Substitutions in a minibinder against a bacterial GNAT family protein

A tryptophan sits in a loop of the target, a bacterial GNAT family protein, beside a helical surface of alanines and arginines. A 65-residue minibinder meets this site with its first helix, fourth helix and tail loop. The structures and binding effects described here, however plausible, are computed rather than measured.

Target: MKHEIVLTRGDLTLRPLAPDDGPALRELVDAAMWAGNSAPLPVDGAAMSAHLAELIEREGTFAFAVEQGGELVGRTSLYDLVPGLRVEVGHTVYARRVWGTSVNPGCKLLLFGHAFEEWALERVALRCDHRNARSHAAIARLGATFEGTLRRFRPAADGTIADVDYFSVVREEWPAVRAGLEARLAA

Starting binder: DEEFLEDFDELLKIYMEDPEEFIKKSKEFLEKHGFLELYEENGPFKDPVDLMKALEDKYGIRLDY

This is the structural model for those sequences.
Amino acid sequence: MKHEIVLTRGDLTLRPLAPDDGPALRELVDAAMWAGNSAPLPVDGAAMSAHLAELIEREGTFAFAVEQGGELVGRTSLYDLVPGLRVEVGHTVYARRVWGTSVNPGCKLLLFGHAFEEWALERVALRCDHRNARSHAAIARLGATFEGTLRRFRPAADGTIADVDYFSVVREEWPAVRAGLEARLAA
Amino acid sequence: DEEFLEDFDELLKIYMEDPEEFIKKSKEFLEKHGFLELYEENGPFKDPVDLMKALEDKYGIRLDY
Repeated sequence: MKHEIVLTRGDLTLRPLAPDDGPALRELVDAAMWAGNSAPLPVDGAAMSAHLAELIEREGTFAFAVEQGGELVGRTSLYDLVPGLRVEVGHTVYARRVWGTSVNPGCKLLLFGHAFEEWALERVALRCDHRNARSHAAIARLGATFEGTLRRFRPAADGTIADVDYFSVVREEWPAVRAGLEARLAA
Repeated sequence: DEEFLEDFDELLKIYMEDPEEFIKKSKEFLEKHGFLELYEENGPFKDPVDLMKALEDKYGIRLDY
């Protein structure tokens, strides 16, 4: 859905995703990076813009472009919002050059903070393809609780039906998770 | 280092199948890549989260996105 949320920390900015981000985003990703998506990788920048336009229009979806120092480095979303209750964090892809940097923990600090502090939600969920051990470990590293694997849960970009690992952070856990993220970002 | 990342990914797969084997293999991983001091100071590591945190805290190595 169209939204006007802008989240900032230092030189990191999450701003509303726009279809015109498509060409730049397409240049940042490859098939391996896109594997966690339900649809195939768009073939070019125009196809990526069409995909982004569809994503932006989804009810309960707040899609963000991720910028560092004014340069597009990825995207992420708050999606499937149930007002006053829960939201999911996902649709996440980052340029390889920012992997292992403060970009991901910074994005999670901003998104979880918005969900728990501004929207006063009870739960934030995250998920990954069960085959993606790196994402599973990364989500656990955030302090999220592993809840289980949902079998045959969604289509994957490779044409298979993926099993999905689900995690959550609940409201009373947020202060500890926030402190952990802040400590990583201060280091 | 490409070999370090590949070995780490293999270690994560081991944990998913056999958490007890991860404990043993994580020591071997650290010895192979020159991080024995980390194991001696902070090991054994019960899961990938403990290991990732220790590598980040001591060396600034982040293995998440």

Residues numbered up to 65 are the binder's, and all higher numbers are the target's. Each trial modifies the baseline, the best design so far.

Trial 1 makes L12->K in the first helix, where leucine rests against target A133, R134 and A137. If you make this substitution, predicted binding goes down sharply, and no reliable pose emerges. Lysine probably suits neither the nonpolar alanines nor the positive arginine.

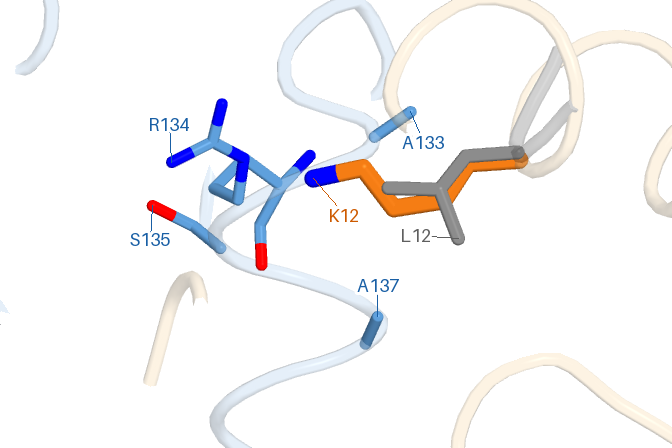
L12->K overlaid on the baseline pose near A133, R134 and A137, with the old side chain gray, the new one orange and target residues blue. Throughout, dashed lines are the polar contacts of just the one model drawn; the text follows the consensus of the predictions, so the two can differ.

Trial 2 makes L5->F + M16->Q + R62->F. In the first helix, L5 grazes target R134 and M16 lies against H136. In the tail, R62 touches G100 and T101 and hydrogen-bonds to the backbones of T101 and R184, close to the latter's positive charge. The variant is predicted to bind no differently, so the baseline stays. F5 reaches W99 and G100, Q16 meets A133, and F62 spreads over G100 to S102, P105 and R184. Lost contacts at D64 and Y65 may offset these gains.

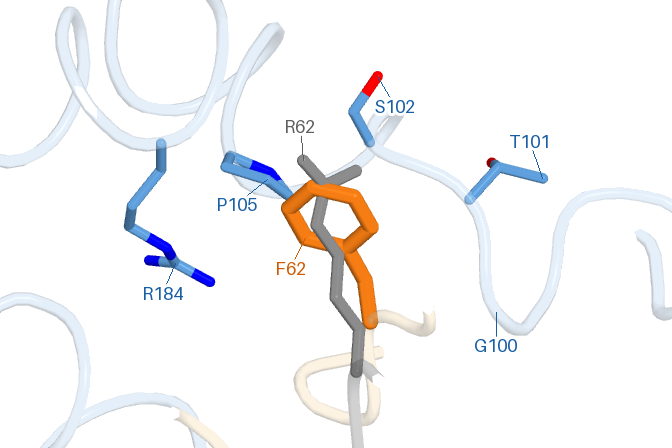
R62->F with target G100, T101, S102, P105 and R184.

Trial 3 makes E56->L in the fourth helix, where glutamate forms salt bridges with target R141 and R184. As a result, much predicted affinity is lost, along with any trustworthy pose. Leucine presumably leaves both arginines without this counter-charge.

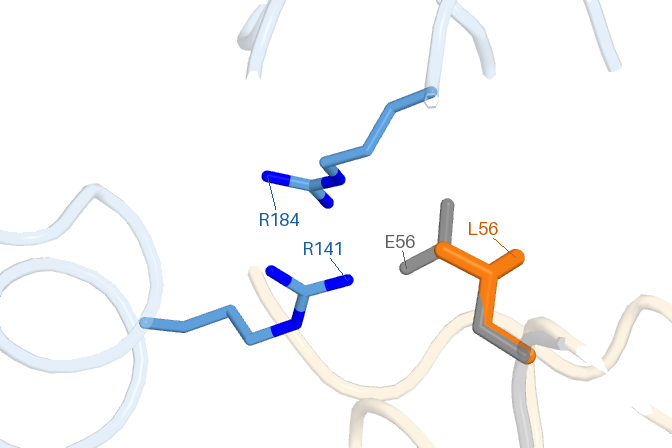
E56->L overlaid on the baseline pose beside target R141 and R184.

Trial 4 makes E2->D + L12->A + M16->Q. E2 has no lasting contact, L12 covers target A133, R134 and A137, and M16 touches H136. The modelled interface is more stable, and this becomes the baseline. D2 stays free, A12 and Q16 both touch A133, and L5 and D9 now pack against R134. A smaller residue at 12 may let the helix settle, though no substitution can be credited alone.

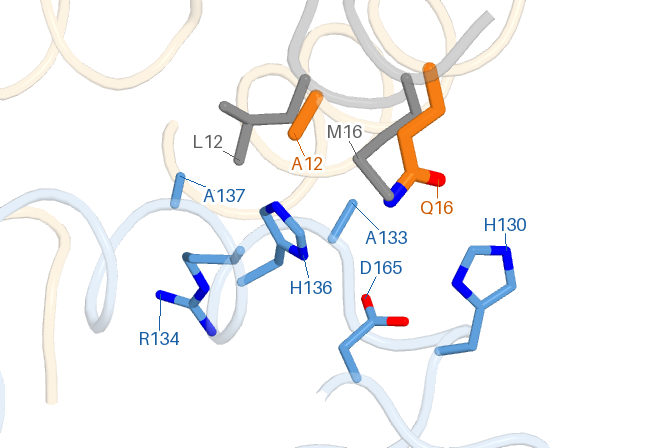
L12->A + M16->Q with target H130, A133, R134, H136 and A137.

Trial 5 makes L5->I + M52->F + R62->F. L5 now touches target W99 and R134, M52 in the fourth helix lies on A137, A138 and R141, and R62 borders G100, T101 and R184. Against the baseline, the variant loses heavily on predicted affinity and has no dependable pose. Since F62 was tolerated earlier, the branched isoleucine or the rigid ring at 52 seems likelier to be responsible.

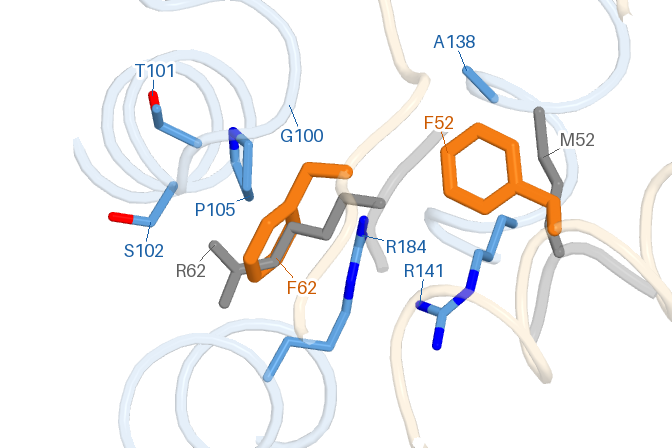
R62->F + M52->F with target G100, T101, A138, R141 and R184.

Trial 6 makes D9->G + D64->P + Y65->R. D9 and D64 form salt bridges with target R134 and R184 respectively, while Y65 rests on Y94, W99 and R134. Predicted binding goes down steeply, with no credible pose. Removing two acids and adding an arginine probably works against so positive a surface, and glycine may also weaken the helix.

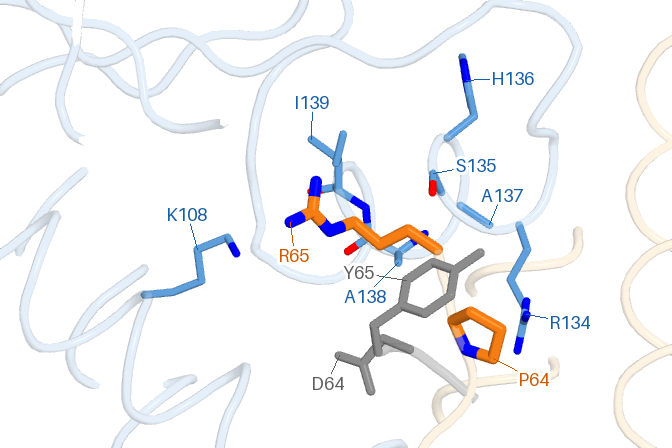
Y65->R + D64->P overlaid on the baseline pose near target R134, S135 and A138.

Trial 7 makes K13->R + K53->I + R62->A + L63->A. K13 skims target R131 and A133, K53 leans on R141, R62 contacts G100, T101 and R184, and L63 shares a backbone hydrogen bond with R134. The binder is predicted to bind far worse, and its placement is uncertain. Trimming two tail side chains may remove support, but the causes cannot be separated.

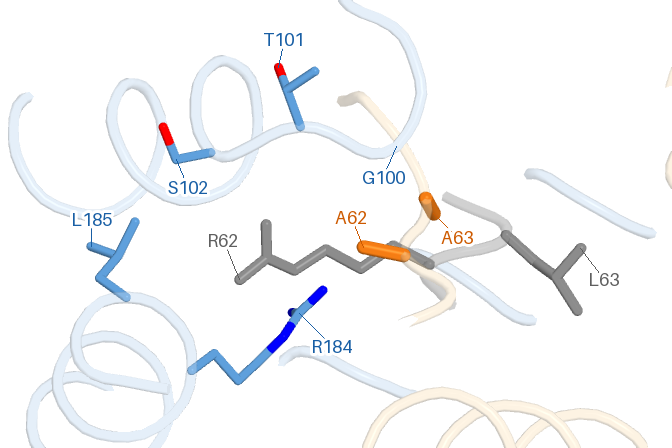
R62->A + L63->A overlaid on the baseline pose near target G100, T101 and R184.

Trial 8 makes D57->Q + L63->Y + D64->S + Y65->V. D57 brushes target R141, L63 bonds to R134, D64 pairs with R184, and Y65 touches Y94, W99 and R134. Much computed affinity is lost, and no clear pose remains. The tail gives up both an acid and its terminal ring, either of which could matter.

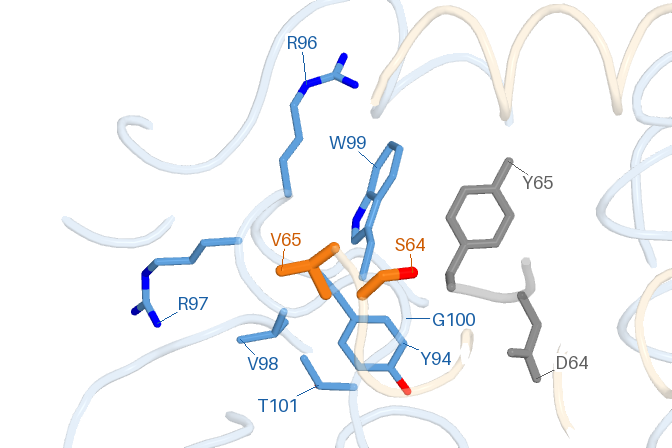
Y65->V + D64->S overlaid on the baseline pose near target Y94, W99 and G100.

Trial 9 makes D47->E at a loop position with no persistent target contact. The predicted interface is more stable, and the substitution is kept. E47 also stays clear of the target, while V49 shifts from A137 to A140 and Y65 leaves Y94. These contacts do not explain the gain.

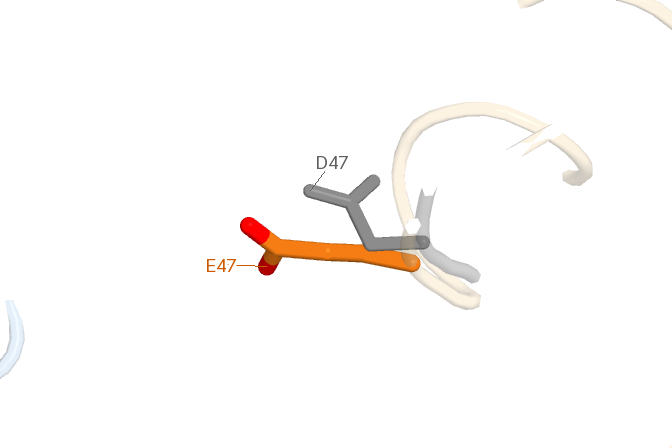
D47->E, with no target residue near enough to draw.

Trial 10 makes L5->I + A12->V + Q16->K + V49->R. L5 touches target W99 and R134, A12 meets A133, Q16 hydrogen-bonds to the H130 backbone, and V49 lies on A140 and R141. The variant loses by a wide margin on predicted affinity, without a settled pose. R49 may repel R141, and isoleucine and valine, which branch near the backbone, may fit the first helix poorly.

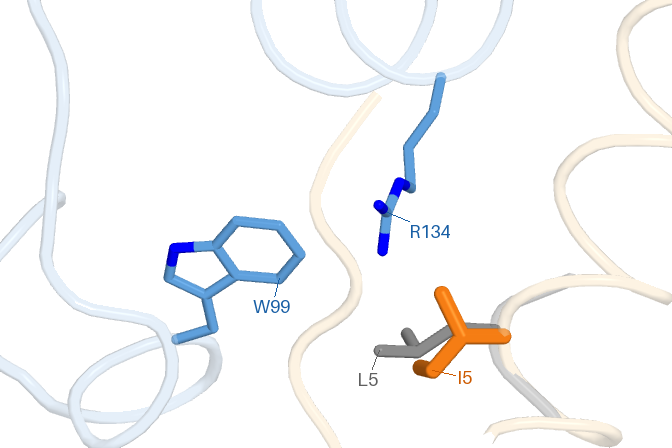
L5->I overlaid on the baseline pose beside target W99 and R134.

Trial 11 makes L5->F + K24->E + D50->E + R62->F. L5 contacts target W99 and R134, K24 and D50 have no regular partner, and R62 sits by G100, T101 and R184. Predicted binding goes up, giving a new baseline. F5 packs against W99 and G100. F62 covers G100 to S102 and P105, with a backbone hydrogen bond to G100. The new glutamates stay free, but D2 gains a salt bridge with R96. Aromatic packing and reduced positive charge plausibly help, although both phenylalanines were present in the tie of trial 2, so context seems to matter.

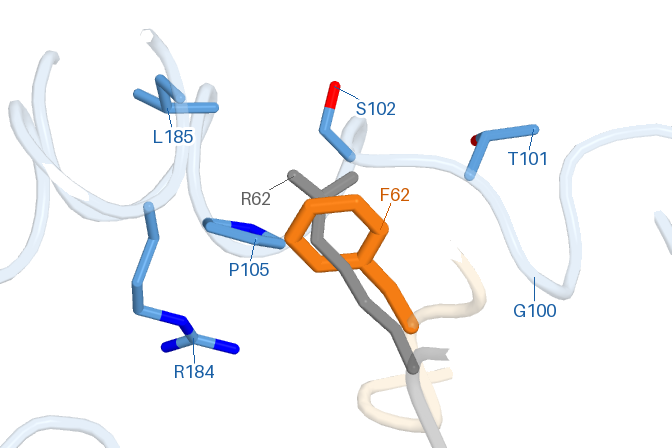
R62->F with target G100, T101, S102, P105 and R184.

Trial 12 makes E56->D, shortening the acid that bridges target R141 and R184. The binder is predicted to bind far worse and finds no reliable pose. With charge unchanged, the likely problem is reach, since aspartate is one carbon shorter.

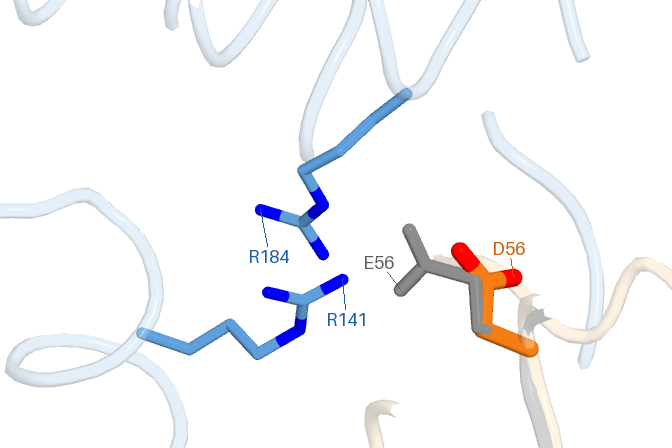
E56->D overlaid on the baseline pose beside target R141 and R184.

Trial 13 makes D2->L + E56->K + G60->E. D2 pairs with target R96, E56 pairs with R141 and R184, and G60 grazes G100. Predicted affinity is largely lost, and the pose is unresolved. Reversing the charge between two arginines could suffice, though the R96 partner disappears too.

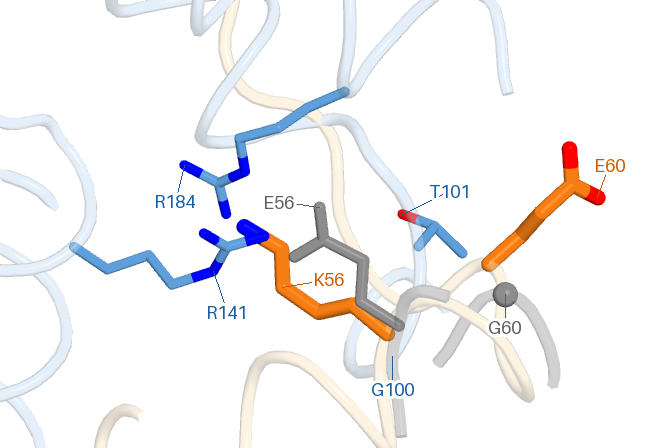
E56->K + G60->E overlaid on the baseline pose near target G100, R141 and R184.

Trial 14 makes D2->A + P48->T + L63->A + Y65->R. D2 bridges to target R96, P48 touches A137, L63 lightly meets R134 and A138, and Y65 rests on W99 and R134. The modelled interface is much less stable, with no convincing pose. Another lost acid and an arginine near R134 again suggest a charge mismatch.

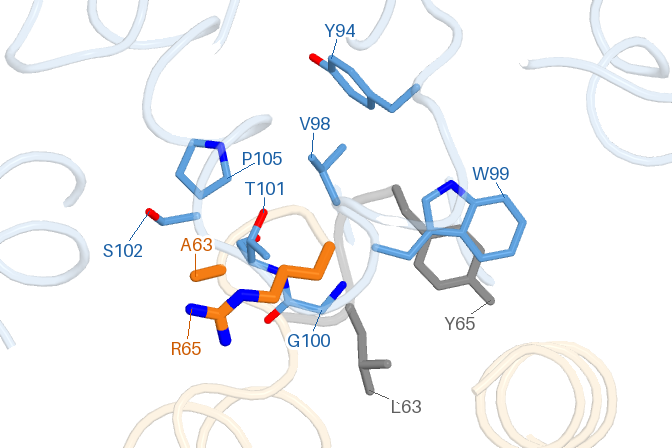
Y65->R + L63->A overlaid on the baseline pose near target Y94, W99 and G100.

Trial 15 makes I23->S + F35->K + L51->F in the second, third and fourth helices, where none holds a steady target contact. The variant wins on predicted affinity and becomes the baseline. The new residues also stay off the target, while V49 regains A140 and K53 no longer puts its charge near R141. The effect may be indirect, through the binder's own packing.

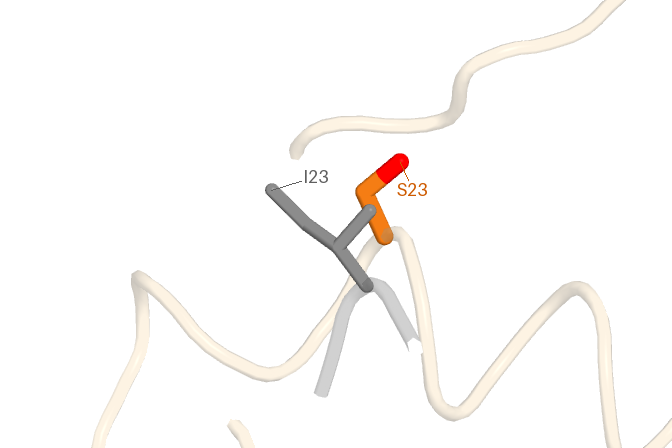
I23->S, with no target residue within drawing distance.

Trial 16 makes F5->I + Q16->K + M52->F. F5 lies on target W99 and G100, Q16 contacts H130 and A133, and M52 spans A137, A138 and R141. Predicted binding goes down greatly, leaving no dependable pose. Each substitution appeared in an earlier losing set, but none is tested alone. A ring may crowd the alanines that flexible methionine accommodates.

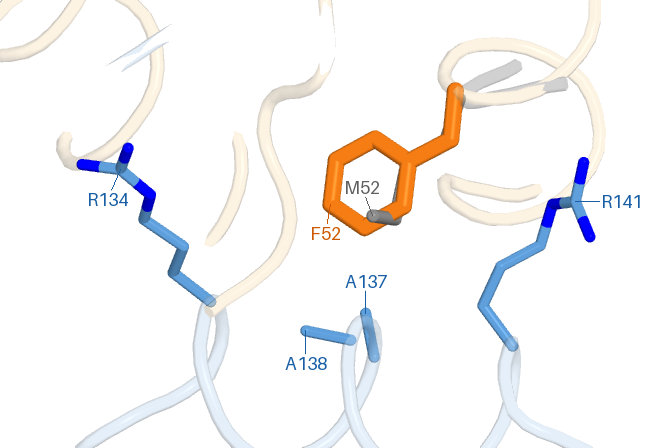
M52->F with target R134, A137, A138 and R141.

Trial 17 makes D2->Q + K13->R + E56->K. D2 pairs with target R96, K13 touches A133, and E56 bridges R141 and R184. The binder is predicted to bind far worse, with no secure pose. Losing both acids and placing lysine between arginines is the likely cause.

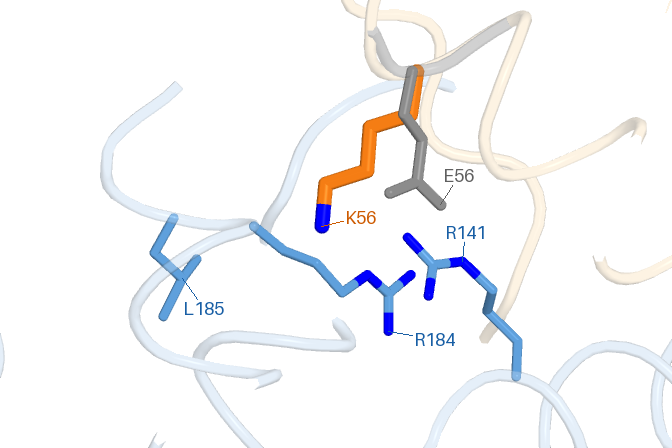
E56->K overlaid on the baseline pose near target R141 and R184.

The best design comes from trial 15 and carries the substitutions of trials 4, 9, 11 and 15. It has a confident modelled interface and is predicted to bind far better than the start.

Final binder: DDEFFEDFDELAKIYQEDPEEFSEKSKEFLEKHGKLELYEENGPFKEPVEFMKALEDKYGIFLDY

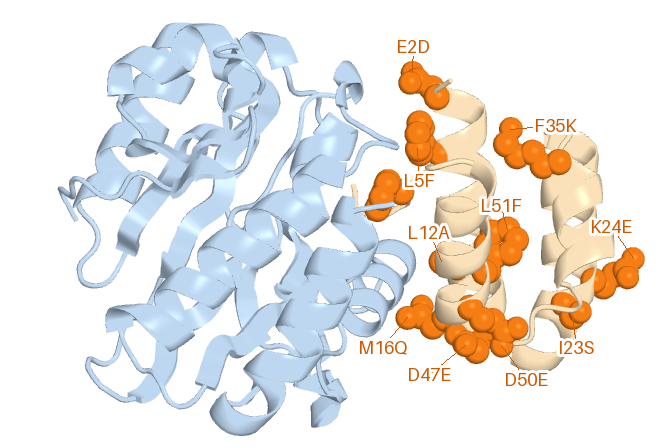
The final complex, with the target pale blue, the binder pale orange and side chains that differ from the start as orange spheres.

The predictions favor a binder that meets this target's arginines with acids: D2 for R96, D9 for R134, D64 for R184 and, most clearly, E56 for both R141 and R184. Position 56 appears to need glutamate's length as well as its charge. The target's alanines suit small or flexible neighbors, namely A12, V49 and M52, with neutral Q16 bonding to the H130 backbone. The region from W99 to P105 accommodates the rings of F5, F62 and Y65, although these assignments rest on combined substitutions.

The predictions disfavor lysine at 12 and every tested replacement of E56. Less certainly, they argue against new positive charge at 16, 49 or 65, isoleucine at 5, phenylalanine at 52, and removing the interface acids or L63. Positions away from the target are worth varying too, since some predicted gains arise there.